User: The target is a DUF4287 domain-containing protein from the Terrabacteria group.

Target sequence: MTTTSRIESIERATGRAWPDWLAWFDSISAAELDHHTIATHLLTELDGMVDNLGWWAQATANTYEHHIGRRVPGQQPDGTFRLSVSRATKLGMQQLIDTWTPFAANDPEVLALLAAEPRVSGTEKRITWRVKGTHDTAITVISEPKGDIASIVVQHGGLASAEVAAETKAIWLSAVERFLG

Starting binder sequence: DSSYRELIDRIEREFRSAIKDNPDFSEEEGEKVIELIREKKNGEDPDESLEELKDELEFFDEDFAYFFLYLLDQ

Computed backbone of the complex, before any changes:
Amino acid sequence: MTTTSRIESIERATGRAWPDWLAWFDSISAAELDHHTIATHLLTELDGMVDNLGWWAQATANTYEHHIGRRVPGQQPDGTFRLSVSRATKLGMQQLIDTWTPFAANDPEVLALLAAEPRVSGTEKRITWRVKGTHDTAITVISEPKGDIASIVVQHGGLASAEVAAETKAIWLSAVERFLG
Amino acid sequence: DSSYRELIDRIEREFRSAIKDNPDFSEEEGEKVIELIREKKNGEDPDESLEELKDELEFFDEDFAYFFLYLLDQ
Repeated sequence: MTTTSRIESIERATGRAWPDWLAWFDSISAAELDHHTIATHLLTELDGMVDNLGWWAQATANTYEHHIGRRVPGQQPDGTFRLSVSRATKLGMQQLIDTWTPFAANDPEVLALLAAEPRVSGTEKRITWRVKGTHDTAITVISEPKGDIASIVVQHGGLASAEVAAETKAIWLSAVERFLG
Repeated sequence: DSSYRELIDRIEREFRSAIKDNPDFSEEEGEKVIELIREKKNGEDPDESLEELKDELEFFDEDFAYFFLYLLDQ
């Protein structure tokens, strides 16, 4: 969910327009406060306005932080960055993972991103190939079924910057294209 | 183990409440989020399972990761 989309949700849920929220944030000098403190103020201010105070306090605090430029798209709560790549395949759920595993073990550009041996786990609902990436990052490749075939979803988190995330995403896009042939 | 499963049950209830009647999420999207949470209930390593759940919720919607961390602190 982007900041703009959440703004409309906050307005609808609270009955308060975003400029009025910004005035309220200014009234508590929120730009000088950390996330936890902002959210704590929101628990009080949202009382009586919404049903799920915890959810709306977190969502509104995060939305404000995006608005003032404290967070950028793809930036995680801990300050690191993530990426996602998804493509439809013609492979079944298990077949996708069985095909991906040897591909990843032999592709030089994928191997350059890995720092450990992968492990596979899953349920009848999805199968996950998971491995530690270089620089203490985390890589997950998910076989997500839709009927008799599955989509491949690559997720790579813990990346050091938006620039690294963009460069790494290009590597994954190319790798998935090679995987699909 | 029992207390971990109770924690997952509480997280599920709170997420159901958060997405109920929220037009940002279709019924199908809401069910996917709940399924992600439920899949971690049988995790053999609770700390690993909670970290995986945080990552999966975050890739689904950033605000869910913030909400998840808030619920863990409660």

All structures and outcomes here are computed predictions, not laboratory measurements.

What do the binder mutations D24Y and E52Y together do to affinity?

Advisor: They lower the predicted affinity. The binder's loop residue Asp24 forms salt bridges with the target's Arg6 and Arg12 and a hydrogen bond with Ser9, whereas tyrosine only rests against Met1, Arg6 and Trp55. In binder helix 3, Tyr52 still touches the target's Arg130 but loses the salt bridges to it and Arg119. The lost charge pairing probably hurts, though neither mutation is isolated.

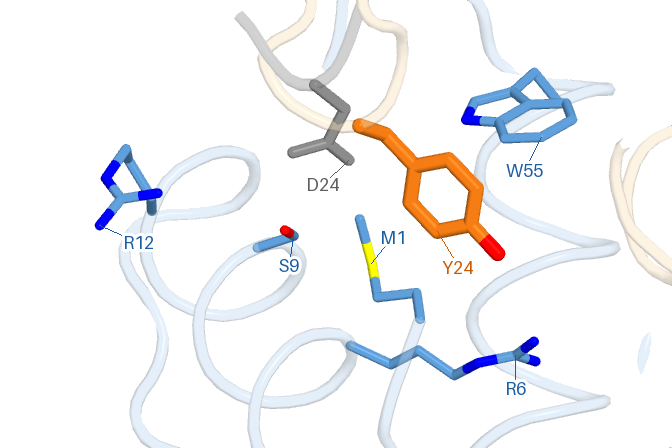
D24Y near the target's Met1, Arg6, Ser9, Arg12 and Trp55, with the old side chain gray, the new one orange and target residues blue. These views use one predicted model apiece and draw its polar contacts as dashes; only those that persist from model to model count as bonds in the text.

User: How would you categorise L36M?

Advisor: Affinity-neutral, by prediction. Leucine and methionine at this spot in binder helix 2 both just graze the target's Arg126, so little is at stake.

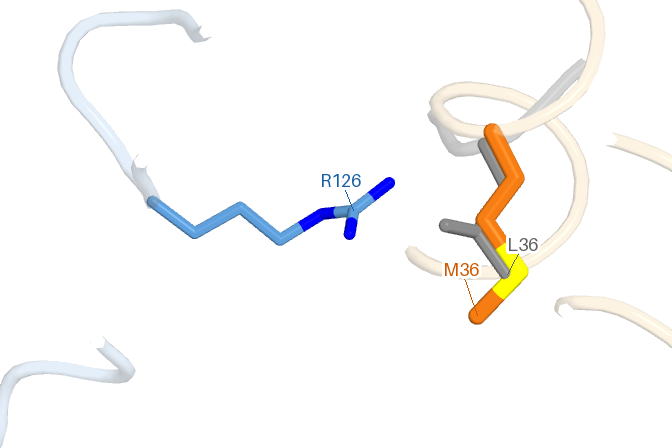
L36M beside the target's Arg126.

User: Assume D24P and Y70S are introduced. Is binding predicted to drop?

Advisor: Yes, sharply, and the variant has no reliable pose. Proline removes Asp24's charge and constrains the loop, while serine removes the ring in binder helix 4 that lies against the target's Gly54 and Gln58. Either or both could be responsible.

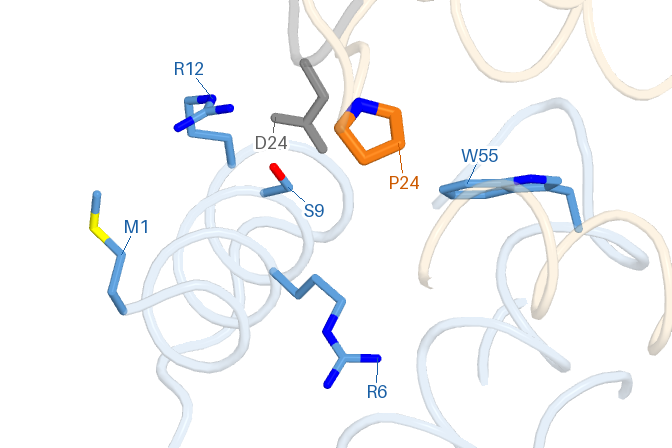
D24P with the target's Met1, Arg6, Ser9, Arg12 and Trp55.

User: Predict the consequence of F67Y for target engagement.

Advisor: Probably no change. In binder helix 4, either ring sits against the target's Gly54 and Trp55. Tyrosine's hydroxyl adds a hydrogen bond to the target's Asn52, without evident benefit.

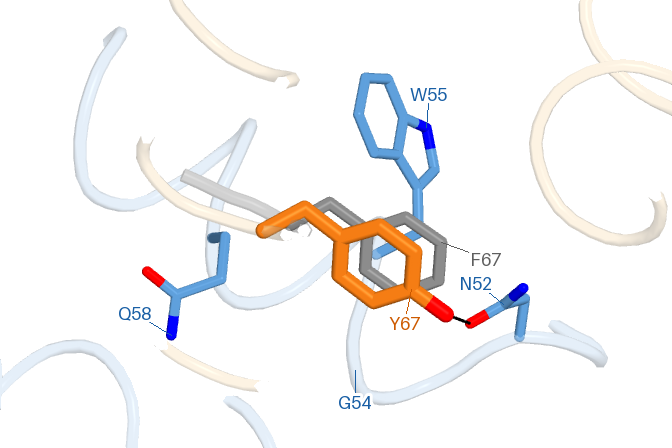
F67Y with the target's Asn52, Gly54, Trp55 and Gln58.

User: Is Y70E a gain or a loss for binding?

Advisor: A predicted loss. The binder's Tyr70 covers the target's Gly54 and Gln58, while glutamate only brushes His36 and Gln58. Glycine leaves the helix surface exposed, which likely suits a flat ring better than a flexible, charged side chain.

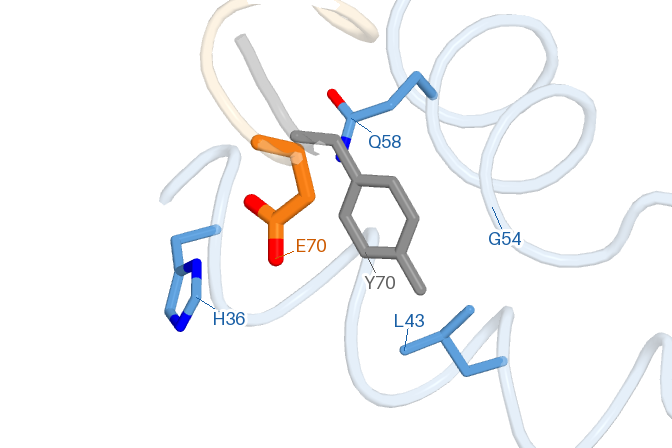
Y70E with the target's His36, Leu43, Gly54 and Gln58.

User: What does D61E do to affinity?

Advisor: Nothing meaningful in the prediction. Either acid in this binder loop pairs with the target's Arg6. The binder's Glu62 gains salt bridges to the target's Arg6 and Arg71 while Asp24 loses its own to Arg6, so the shifts may cancel.

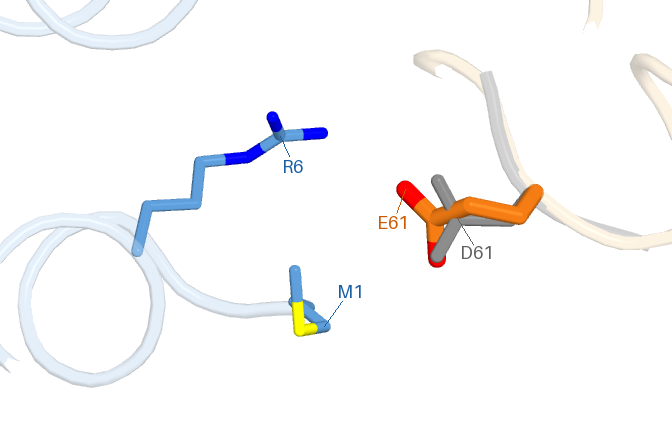
D61E near the target's Met1 and Arg6.

User: Which category does Y70L fall into?

Advisor: It is predicted to be affinity-reducing. Leucine touches the same target residues, Gly54 and Gln58, so the contacts alone don't explain this. Tyrosine's broad aromatic face may fit in a way that hydrophobicity alone cannot replace.

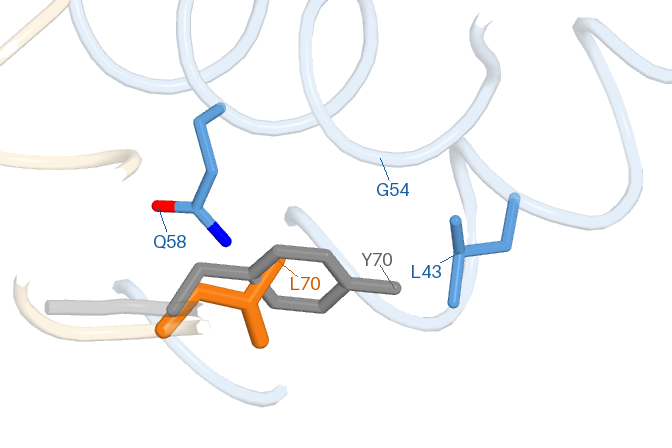
Y70L with the target's Leu43, Gly54 and Gln58.

User: Suppose E52Q and F67T are combined. Is binding expected to drop?

Advisor: Yes, a large drop is expected, with no dependable placement of the binder. Glutamine removes the charge facing the target's Arg119 and Arg130, and threonine removes the ring against Gly54 and Trp55. Their separate effects are unknown.

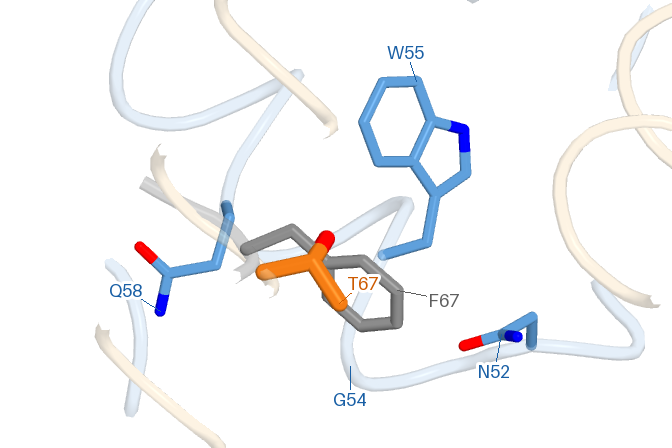
F67T, with the variant overlaid on the earlier design's pose, near the target's Asn52, Gly54, Trp55 and Gln58.

User: What do you predict for engagement with E56D and D63L?

Advisor: Probably stronger engagement, making this variant the best design so far. In binder helix 3, Asp56 keeps the salt bridges to the target's Arg126 and Arg130. In helix 4, Leu63 gives up a salt bridge to the target's Arg6 and a hydrogen bond to Asn62, but touches both, along with Trp55 and Ala59. A nonpolar residue may suit those last two neighbours better, though E56D could also contribute. Both mutations carry forward.

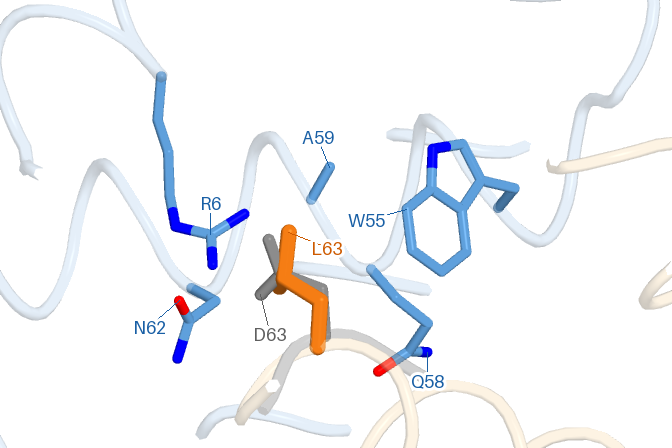
D63L with the target's Arg6, Trp55, Gln58, Ala59 and Asn62.

User: On that background, is F59V a gain or a loss?

Advisor: Seemingly a loss of predicted binding. From binder helix 3, Phe59 spans the target's strand residues Arg82, Leu83, Gln155 and His156. Valine reaches only Gln155 and is presumably too small to cover this surface.

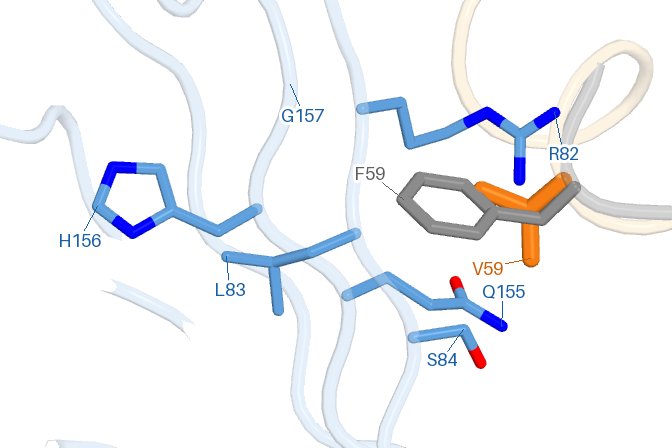
F59V with the target's Arg82, Leu83, Ser84, Gln155, His156 and Gly157.

User: How does E52D affect affinity?

Advisor: Predicted affinity holds steady. The shorter acid still pairs with the target's Arg119 and Arg130, although the binder's Asp56 loses its bridge to Arg126. Either length seems acceptable when the charge remains.

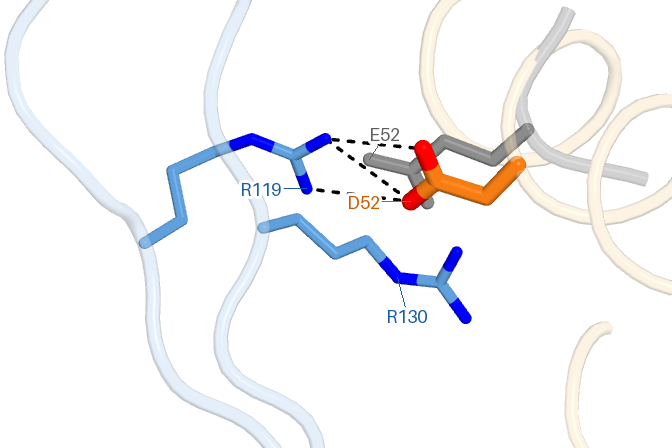
E52D with the target's Arg119 and Arg130.

User: Categorise L63A.

Advisor: Affinity-enhancing in the prediction, so Ala63 joins the best design so far. Alanine keeps contact with the target's Trp55 and Ala59 and lets go of Arg6 and Asn62. Meanwhile, the binder's Phe59 now reaches the target's Ser84, and Phe67 reaches Gln58. The smaller side chain may let the binder settle more snugly.

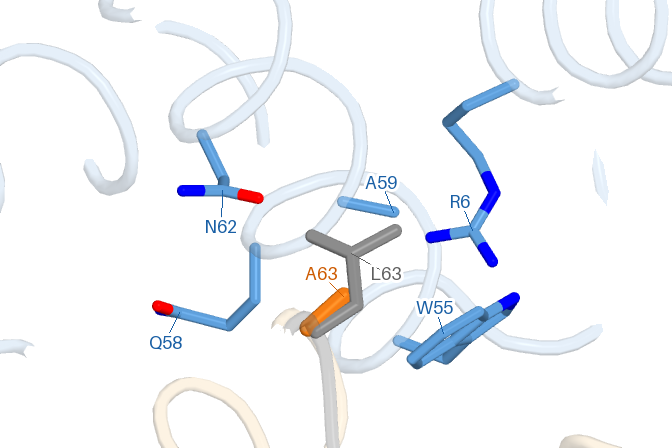
L63A with the target's Arg6, Trp55, Gln58, Ala59 and Asn62.

User: If F59N and A65V are added, is binding predicted to drop?

Advisor: Yes, steeply. The binder's Asn59 hydrogen-bonds to the target's Gln155 but loses the ring's contacts with Arg82, Leu83 and Ser84. In binder helix 4, Val65 touches the target's Pro77, as alanine does. Given F59V, the missing ring is the likelier cause, but valine's poorer fit to helices could matter too.

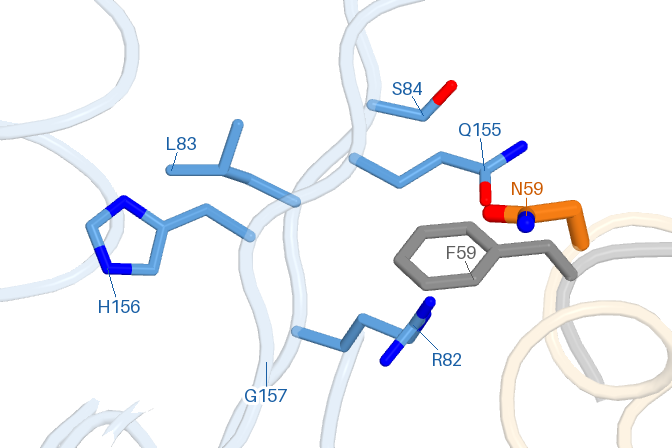
F59N with the target's Arg82, Leu83, Ser84 and Gln155.

User: Predict the effect of F59D on engagement.

Advisor: Probably much weaker engagement. Aspartate forms a salt bridge with the target's Arg82 and a hydrogen bond with Gln155, yet no longer touches Leu83 or Ser84. Polar bonds apparently cannot make up for the surface that phenylalanine covers.

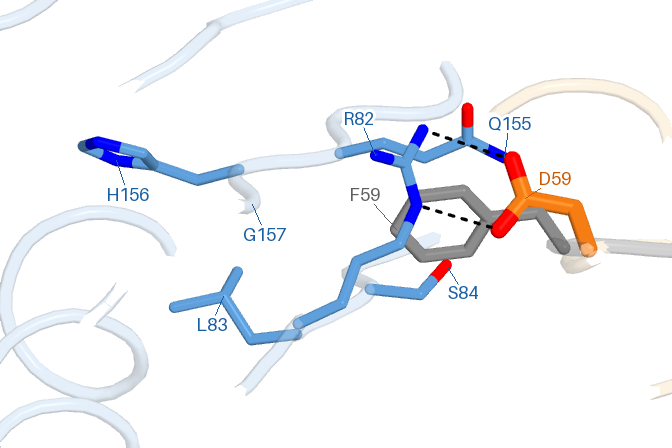
F59D with the target's Arg82, Leu83, Ser84 and Gln155.

User: Does E58G come out as a gain or a loss?

Advisor: Neither, as modelled. Glu58 in binder helix 3 hydrogen-bonds to the target's Gln76 and pairs with Arg82, while glycine offers only a backbone hydrogen bond to Arg82. The side chain seems dispensable despite its contacts.

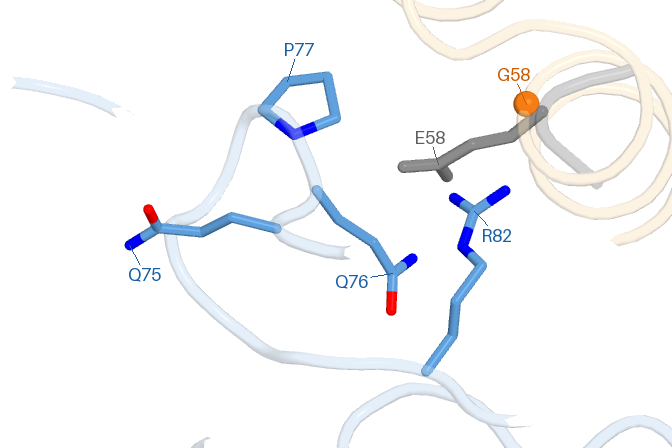
E58G with the target's Gln75, Gln76, Pro77 and Arg82.

User: What does E35D do to affinity?

Advisor: It leaves predicted affinity about level. Both acids in binder helix 2 touch the target's Lys125, and aspartate adds a salt bridge. Pairing with a flexible loop lysine may be worth little.

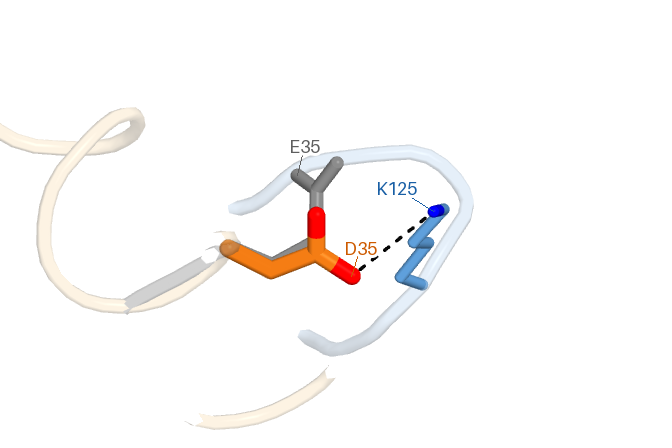
E35D beside the target's Lys125.

User: How would you classify E48Q?

Advisor: As affinity-neutral, by prediction. Glu48 in binder helix 3 forms a salt bridge with the target's Arg119, which glutamine hardly reaches. The binder's Glu52 also pairs with that arginine, perhaps making Glu48 redundant.

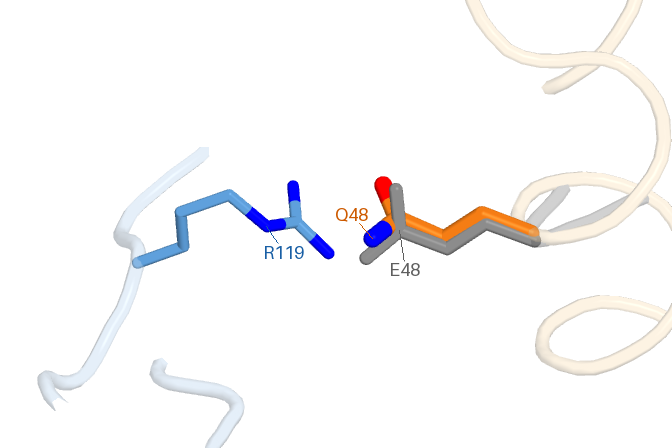
E48Q beside the target's Arg119.

User: Which design is best overall?

Advisor: The one carrying E56D and D63A, reached by way of Leu63. It is predicted to bind far better than the start, with a confidently modelled interface.

Final binder sequence: DSSYRELIDRIEREFRSAIKDNPDFSEEEGEKVIELIREKKNGEDPDESLEELKDDLEFFDEAFAYFFLYLLDQ

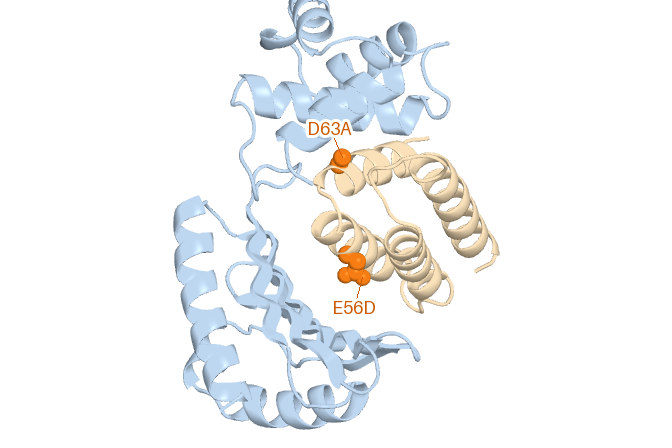
The final complex, with the target pale blue, the binder pale orange and side chains that differ from the start as orange spheres.

User: What does this target want from a binder?

Advisor: The predictions favor aromatic rings around a small nonpolar residue. Binder position 59 does best with phenylalanine across the target's Arg82, Leu83, Ser84 and Gln155, and position 70 with tyrosine over Gly54 and Gln58. Position 67 accepts phenylalanine or tyrosine against the target's Gly54 and Trp55. At position 63, facing the target's Trp55 and Ala59, alanine is preferred to leucine.

The favored designs also keep acids opposite the target's arginines: binder Asp24 near Arg6, and positions 52 and 56 near Arg119, Arg126 and Arg130. That evidence is less direct, since charge is removed at 24 and 52 only alongside other mutations, and never at 56. Binder positions 35, 36, 48, 58 and 61 tolerate the substitutions tried.

The predictions argue against replacing the rings at 59 and 70 with smaller or charged side chains, and against assuming that an extra salt bridge or hydrogen bond means tighter binding.